# Side-chain replacements in a minibinder against MsrB

The target is peptide methionine sulfoxide reductase MsrB.

Target sequence: MILQERKNKLSPQSYHITQEAGTEPPFTGPHLNEKRDGAFACVVCGQELFSSRAKYDSGSGWPSFYEPVIQDAVNVHEDMSHGMVRTEVICASCEAHLGHVFPDGPKPSGLRFCINGHALEFIPEE

Starting binder sequence: QNYSPEDVKKIFAAQKELSEEYVKNGGKVKTEKEEYKLLEKAVKKAGVDMTPKDILKFMENYMP

All structures and binding outcomes here are computed, and would need experiments to confirm them.

## Step 1: F12Q

Would F12Q be a gain or a loss for binding?

Result: A predicted loss. Phe12, in the binder's first helix, rests against the target's Gly59 and Ser60. With glutamine there, the binder cannot be placed reliably. A flexible amide is probably a poor substitute for the ring's nonpolar surface. The starting design remains the parent sequence.

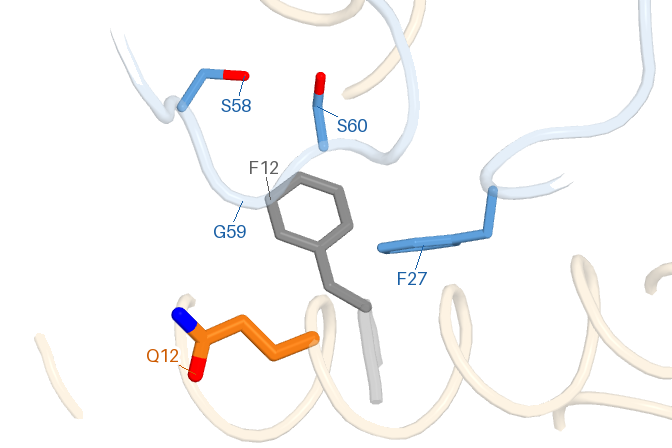
F12Q overlaid on the parent's pose, with the old side chain gray, the new one orange, and target Phe27, Ser58, Gly59 and Ser60 blue. The close-ups each come from a single predicted structure, whose polar contacts are dashed; the description keeps to bonds found in a majority of the models.

## Step 2: F12I

Should F12I be considered a gain-of-binding variant?

Result: No, it is predicted to be neutral. Ile12 leans on target Phe27 instead of Gly59 and Ser60, and binder Tyr62 loses its backbone hydrogen bond to target Arg112. The new hydrophobic contact may offset these losses, suggesting that an aromatic ring is optional. Phe12 stays.

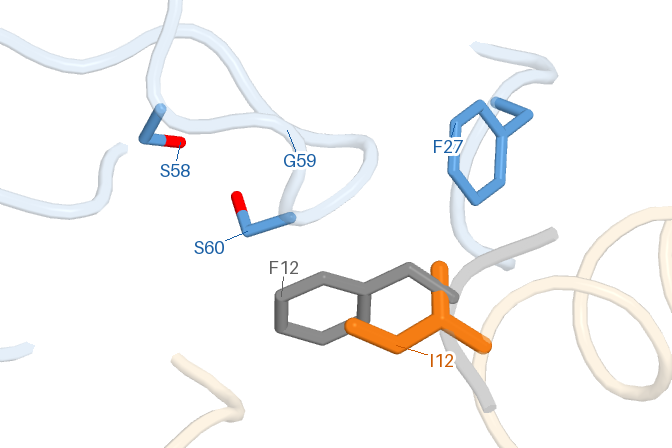
F12I beside target Phe27, Ser58, Gly59 and Ser60.

## Step 3: F12D

Which binds more tightly, the F12D variant or the parent sequence?

Result: The parent sequence, by prediction, so it is kept. Aspartate removes the ring that meets target Gly59 and Ser60, and no dependable binding geometry emerges. A carboxylate is costly to shield from water, and this uncharged patch probably offers little in return.

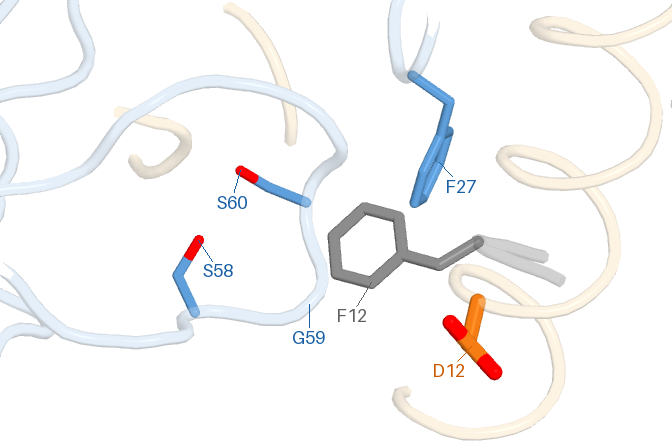
F12D overlaid on the parent's pose, near target Phe27, Gly59 and Ser60.

## Step 4: Q15L and E32H

Do Q15L and E32H together damage the interface?

Result: No, they are expected to benefit binding. In the binder's first helix, Leu15 touches target Pro26 as glutamine did. In the second, His32 still lies against target His82, but lacks glutamate's hydrogen bond to it and the salt bridge to target Arg86. Binder Phe12 trades target Gly59 for Phe27, while binder Glu35 and Met59 leave target Thr23 and Met84, respectively.

Leucine may suit the nonpolar proline ring better, but neither replacement is tested alone, so neither can take the credit. Both enter the parent sequence.

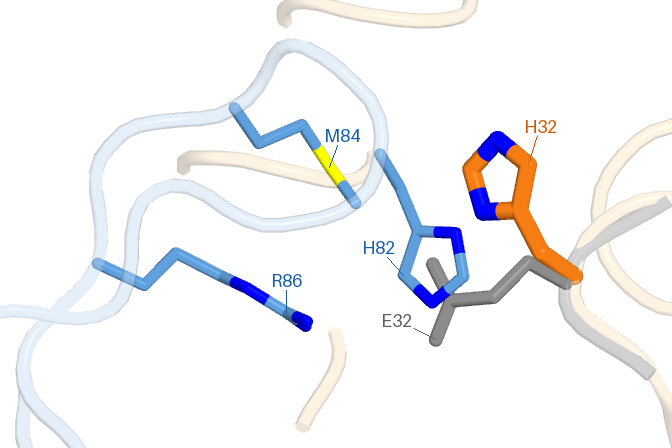
E32H beside target His82, Met84 and Arg86.

## Step 5: P64K

Tighter or looser binding after P64K?

Result: Much looser, as modelled. The binder's terminal Pro64 nestles against target Trp62 and Cys114, and its backbone hydrogen-bonds to target Thr23. The lysine variant has no reliable placement, perhaps because this pocket accommodates a long, positively charged side chain poorly. The replacement is dropped.

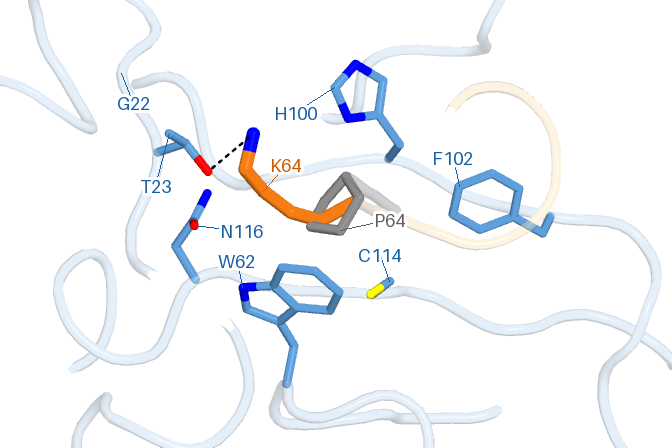
P64K among target Thr23, Trp62, His100, Cys114 and Asn116.

## Step 6: E60D

Is the E60D variant a stronger binder than the parent sequence?

Result: No, it is predicted to be weaker. Glu60, in the binder's third helix, lies along target Met84 and Val85 and hydrogen-bonds to the Val85 backbone. Aspartate keeps the charge but is one methylene shorter, so it may fail to reach, although the variant's geometry is too uncertain to show this. Glu60 stays.

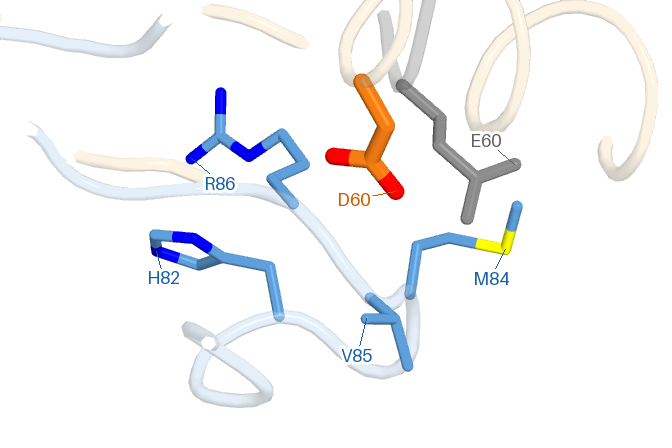
E60D beside target His82, Met84, Val85 and Arg86.

## Step 7: Y62D

Would Y62D bring a gain or a loss in binding?

Result: A large computed loss. Tyr62, in the binder's third helix, hydrogen-bonds through its backbone to target Arg112, and the aspartate variant yields no trustworthy complex. A backbone contact does not explain why the side chain matters so much; the ring may help shape the binder's tail. Tyr62 is retained.

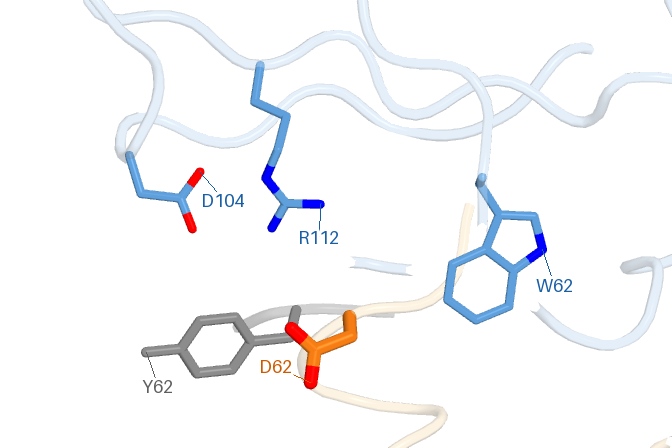
Y62D near target Trp62, Asp104 and Arg112.

## Step 8: V23E and E60Q

Does combining V23E with E60Q make a gain-of-binding variant?

Result: No, predicted binding falls sharply. In the parent sequence, Val23 of the first helix contacts target Pro25 and Thr28, while Glu60 engages target Met84 and Val85. The variant's contacts cannot be assigned with confidence. Adding charge at a nonpolar contact, removing it beside the Val85 backbone, or both could be responsible. Neither replacement is kept.

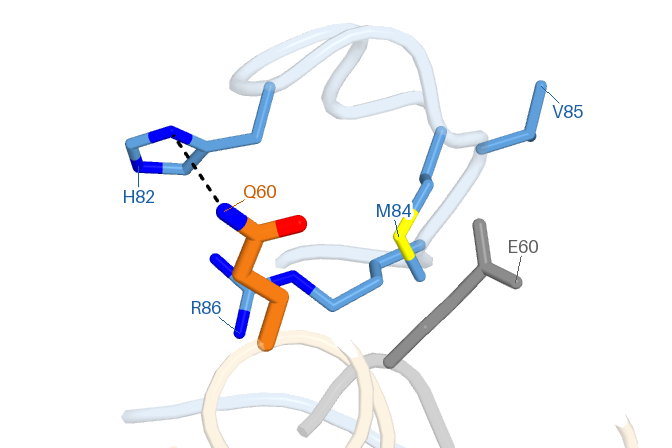
E60Q beside target His82, Met84, Val85 and Arg86.

## Step 9: F12I and S19T

Compare the variant carrying F12I and S19T with the parent sequence: which binds more tightly?

Result: The parent sequence, by a wide predicted margin. Its Phe12 touches target Phe27 and Ser60, and Ser19, further along the same helix, sits against target Pro26 and hydrogen-bonds to its backbone. How the variant would dock is unclear.

Since F12I is neutral in step 2, threonine's extra methyl may be crowding Pro26. That step has a different parent, however, so the cause is not isolated. Both replacements are dropped.

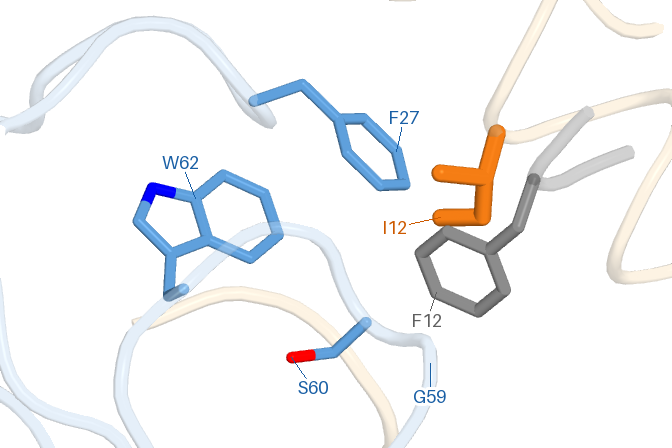
F12I near target Phe27, Gly59, Ser60 and Trp62.

## Step 10: P64N

Can you tell whether P64N damages the interface?

Result: It is predicted to benefit binding greatly. Binder Asn64 keeps proline's contacts with target Trp62 and Cys114 and the backbone hydrogen bond to Thr23. It now also presses against Thr23, and its backbone bonds to target Arg86. Its side chain hydrogen-bonds to the target's His100 and Cys114 backbones and to the His100 and Asn116 side chains.

A short amide can both donate and accept hydrogen bonds, so it plausibly satisfies polar groups that proline cannot. This appears to outweigh losing the backbone bond from binder Asn61 to target Arg112. P64N joins the parent sequence.

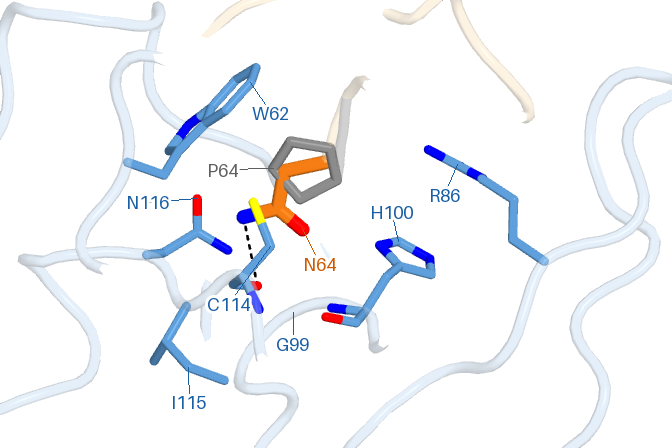
P64N among target Trp62, Arg86, His100, Cys114 and Asn116.

## Step 11: K30M

Is binding tighter or looser after K30M?

Result: Tighter, by computation. In the loop after the binder's first helix, Met30 keeps lysine's backbone-to-backbone hydrogen bond with target Thr23 and its contact with Pro25. Neighbouring Val29 gains target Gln13 and Gly22, while binder Leu15 and Val23 leave target Pro26 and Pro25, respectively. An uncharged, hydrophobic chain may suit the proline ring better and help the loop settle. K30M is carried forward.

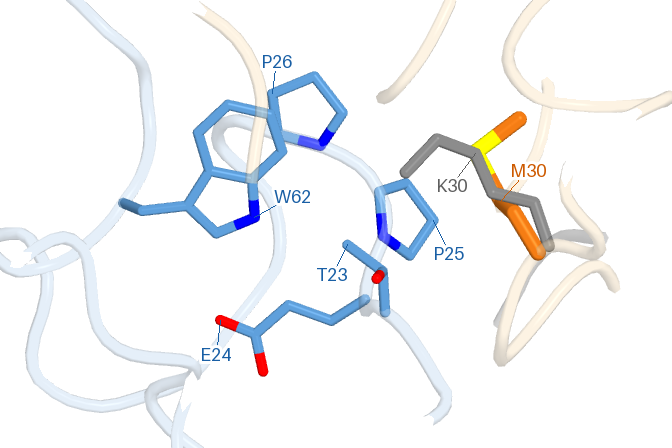
K30M beside target Thr23, Glu24, Pro25, Pro26 and Trp62.

## Step 12: F12T

Does F12T make a stronger binder than the parent sequence?

Result: No, the two are modelled as about equivalent. Binder Thr12 holds on to target Phe27 but loses Ser60. Binder Tyr62 now touches that serine and hydrogen-bonds to the backbone of target Gly59. Like isoleucine, and unlike glutamine or aspartate, threonine has a methyl group, which may offer Phe27 enough nonpolar surface. Phe12 stays.

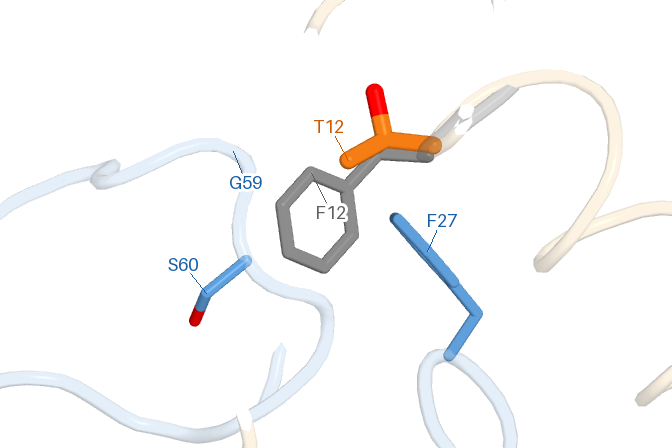
F12T beside target Phe27, Gly59 and Ser60.

## Step 13: V23L and H32N

Would V23L with H32N be a gain or a loss?

Result: Neither, according to the prediction. Binder Leu23 meets target Thr28 just as valine does. Binder Asn32 stays against target His82 and adds hydrogen bonds to it and to Arg86. Binder Leu15 regains target Pro26, while binder Lys28 loses target Gln13. The new bonds may merely replace bonds to water, or the changes may cancel. The pair is not adopted.

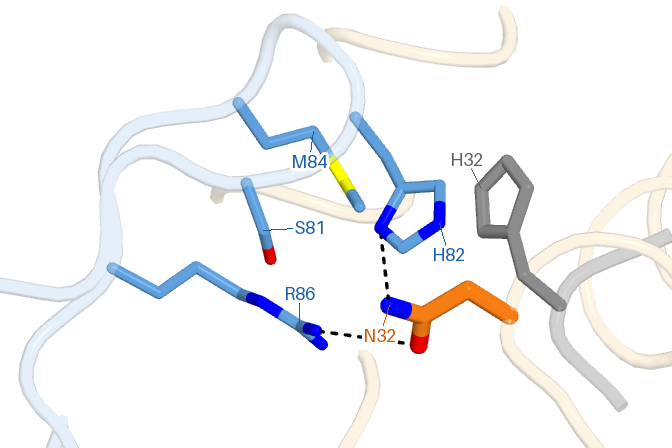
H32N near target Ser81, His82, Met84 and Arg86.

## Step 14: K16I

Should K16I count as a gain-of-binding variant?

Result: No, it is expected to lose binding strength. Both side chains reach target Phe27 from the binder's first helix, but with isoleucine, binder Ser19 no longer packs against target Pro26. Lysine's flexible, cationic chain may suit the aromatic ring better, or the branched replacement may nudge the helix. Lys16 stays.

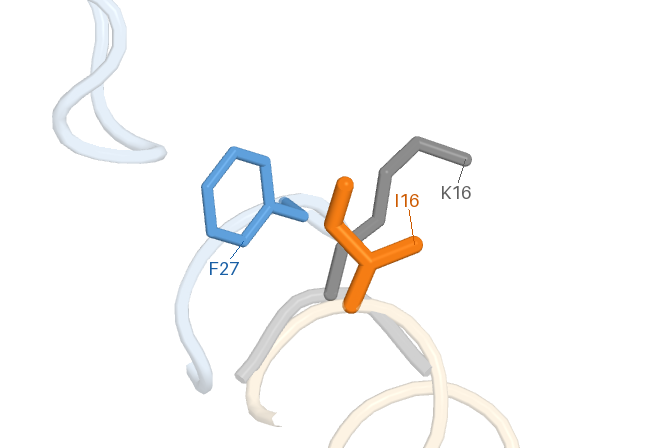
K16I beside target Phe27.

## Step 15: S19A

Between the S19A variant and the parent sequence, which binds more tightly?

Result: Neither; their predicted binding is about equal. Binder Ala19 gives up the hydrogen bond to the backbone of target Pro26 but still touches that residue, and binder Val23 regains target Pro25. Small size may matter more here than the hydroxyl, consistent with the crowding suspected in step 9. Ser19 is retained.

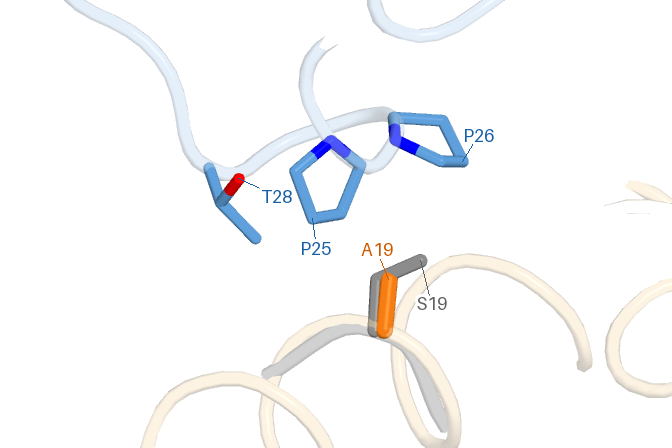
S19A near target Pro25, Pro26 and Thr28.

## Step 16: L56M

Does L56M harm the interface?

Result: No, binding is expected to hold. Whether leucine or methionine, this residue of the binder's third helix only grazes target His82 and Met84, so exchanging similar hydrophobic chains probably changes little. Leu56 stays.

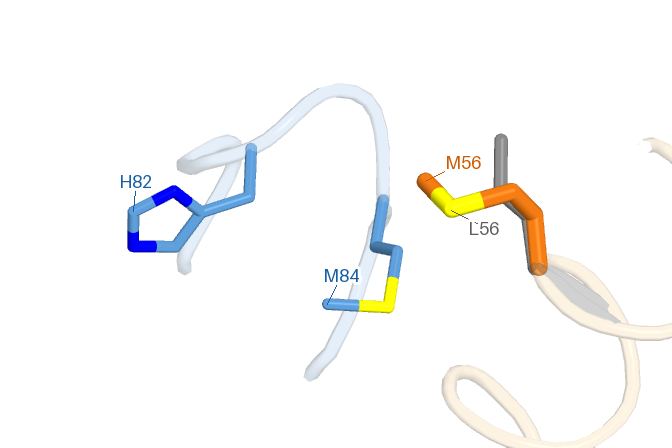
L56M near target His82 and Met84.

## What the target favors

The best design carries Q15L, K30M, E32H and P64N, and is predicted to bind far better than the start, with a confidently modelled interface.

Final binder sequence: QNYSPEDVKKIFAALKELSEEYVKNGGKVMTHKEEYKLLEKAVKKAGVDMTPKDILKFMENYMN

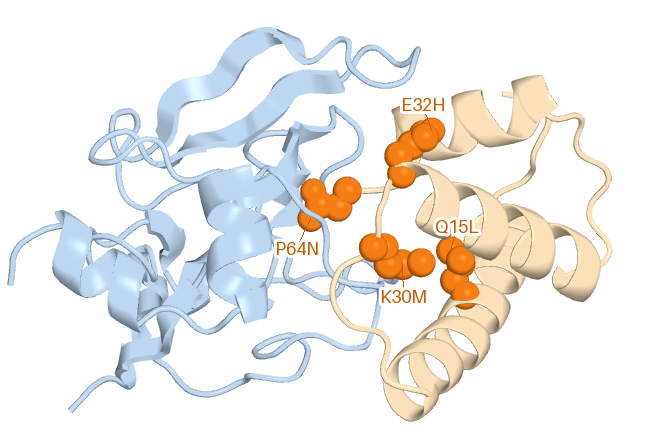
The final complex, with the target pale blue, the binder pale orange, and the side chains that differ from the start as orange spheres.

Above all, the predictions favor a binder tail ending in Asn64, whose short amide meets target His100, Cys114 and Asn116 beside Trp62. Just before it, they prefer the longer acid Glu60 and the aromatic Tyr62 to aspartate.

Along the target loop from Thr23 to Thr28, they favor hydrophobic Met30 and flexible Lys16 in the binder, a small serine or alanine at position 19, and some nonpolar surface at position 12, where phenylalanine, isoleucine and threonine all serve. Binder Leu15 and His32 are supported only as a pair.

The predictions advise against lysine at binder position 64, aspartate at 12, 60 or 62, glutamine at 12 and isoleucine at 16, and against combining V23E with E60Q or F12I with S19T.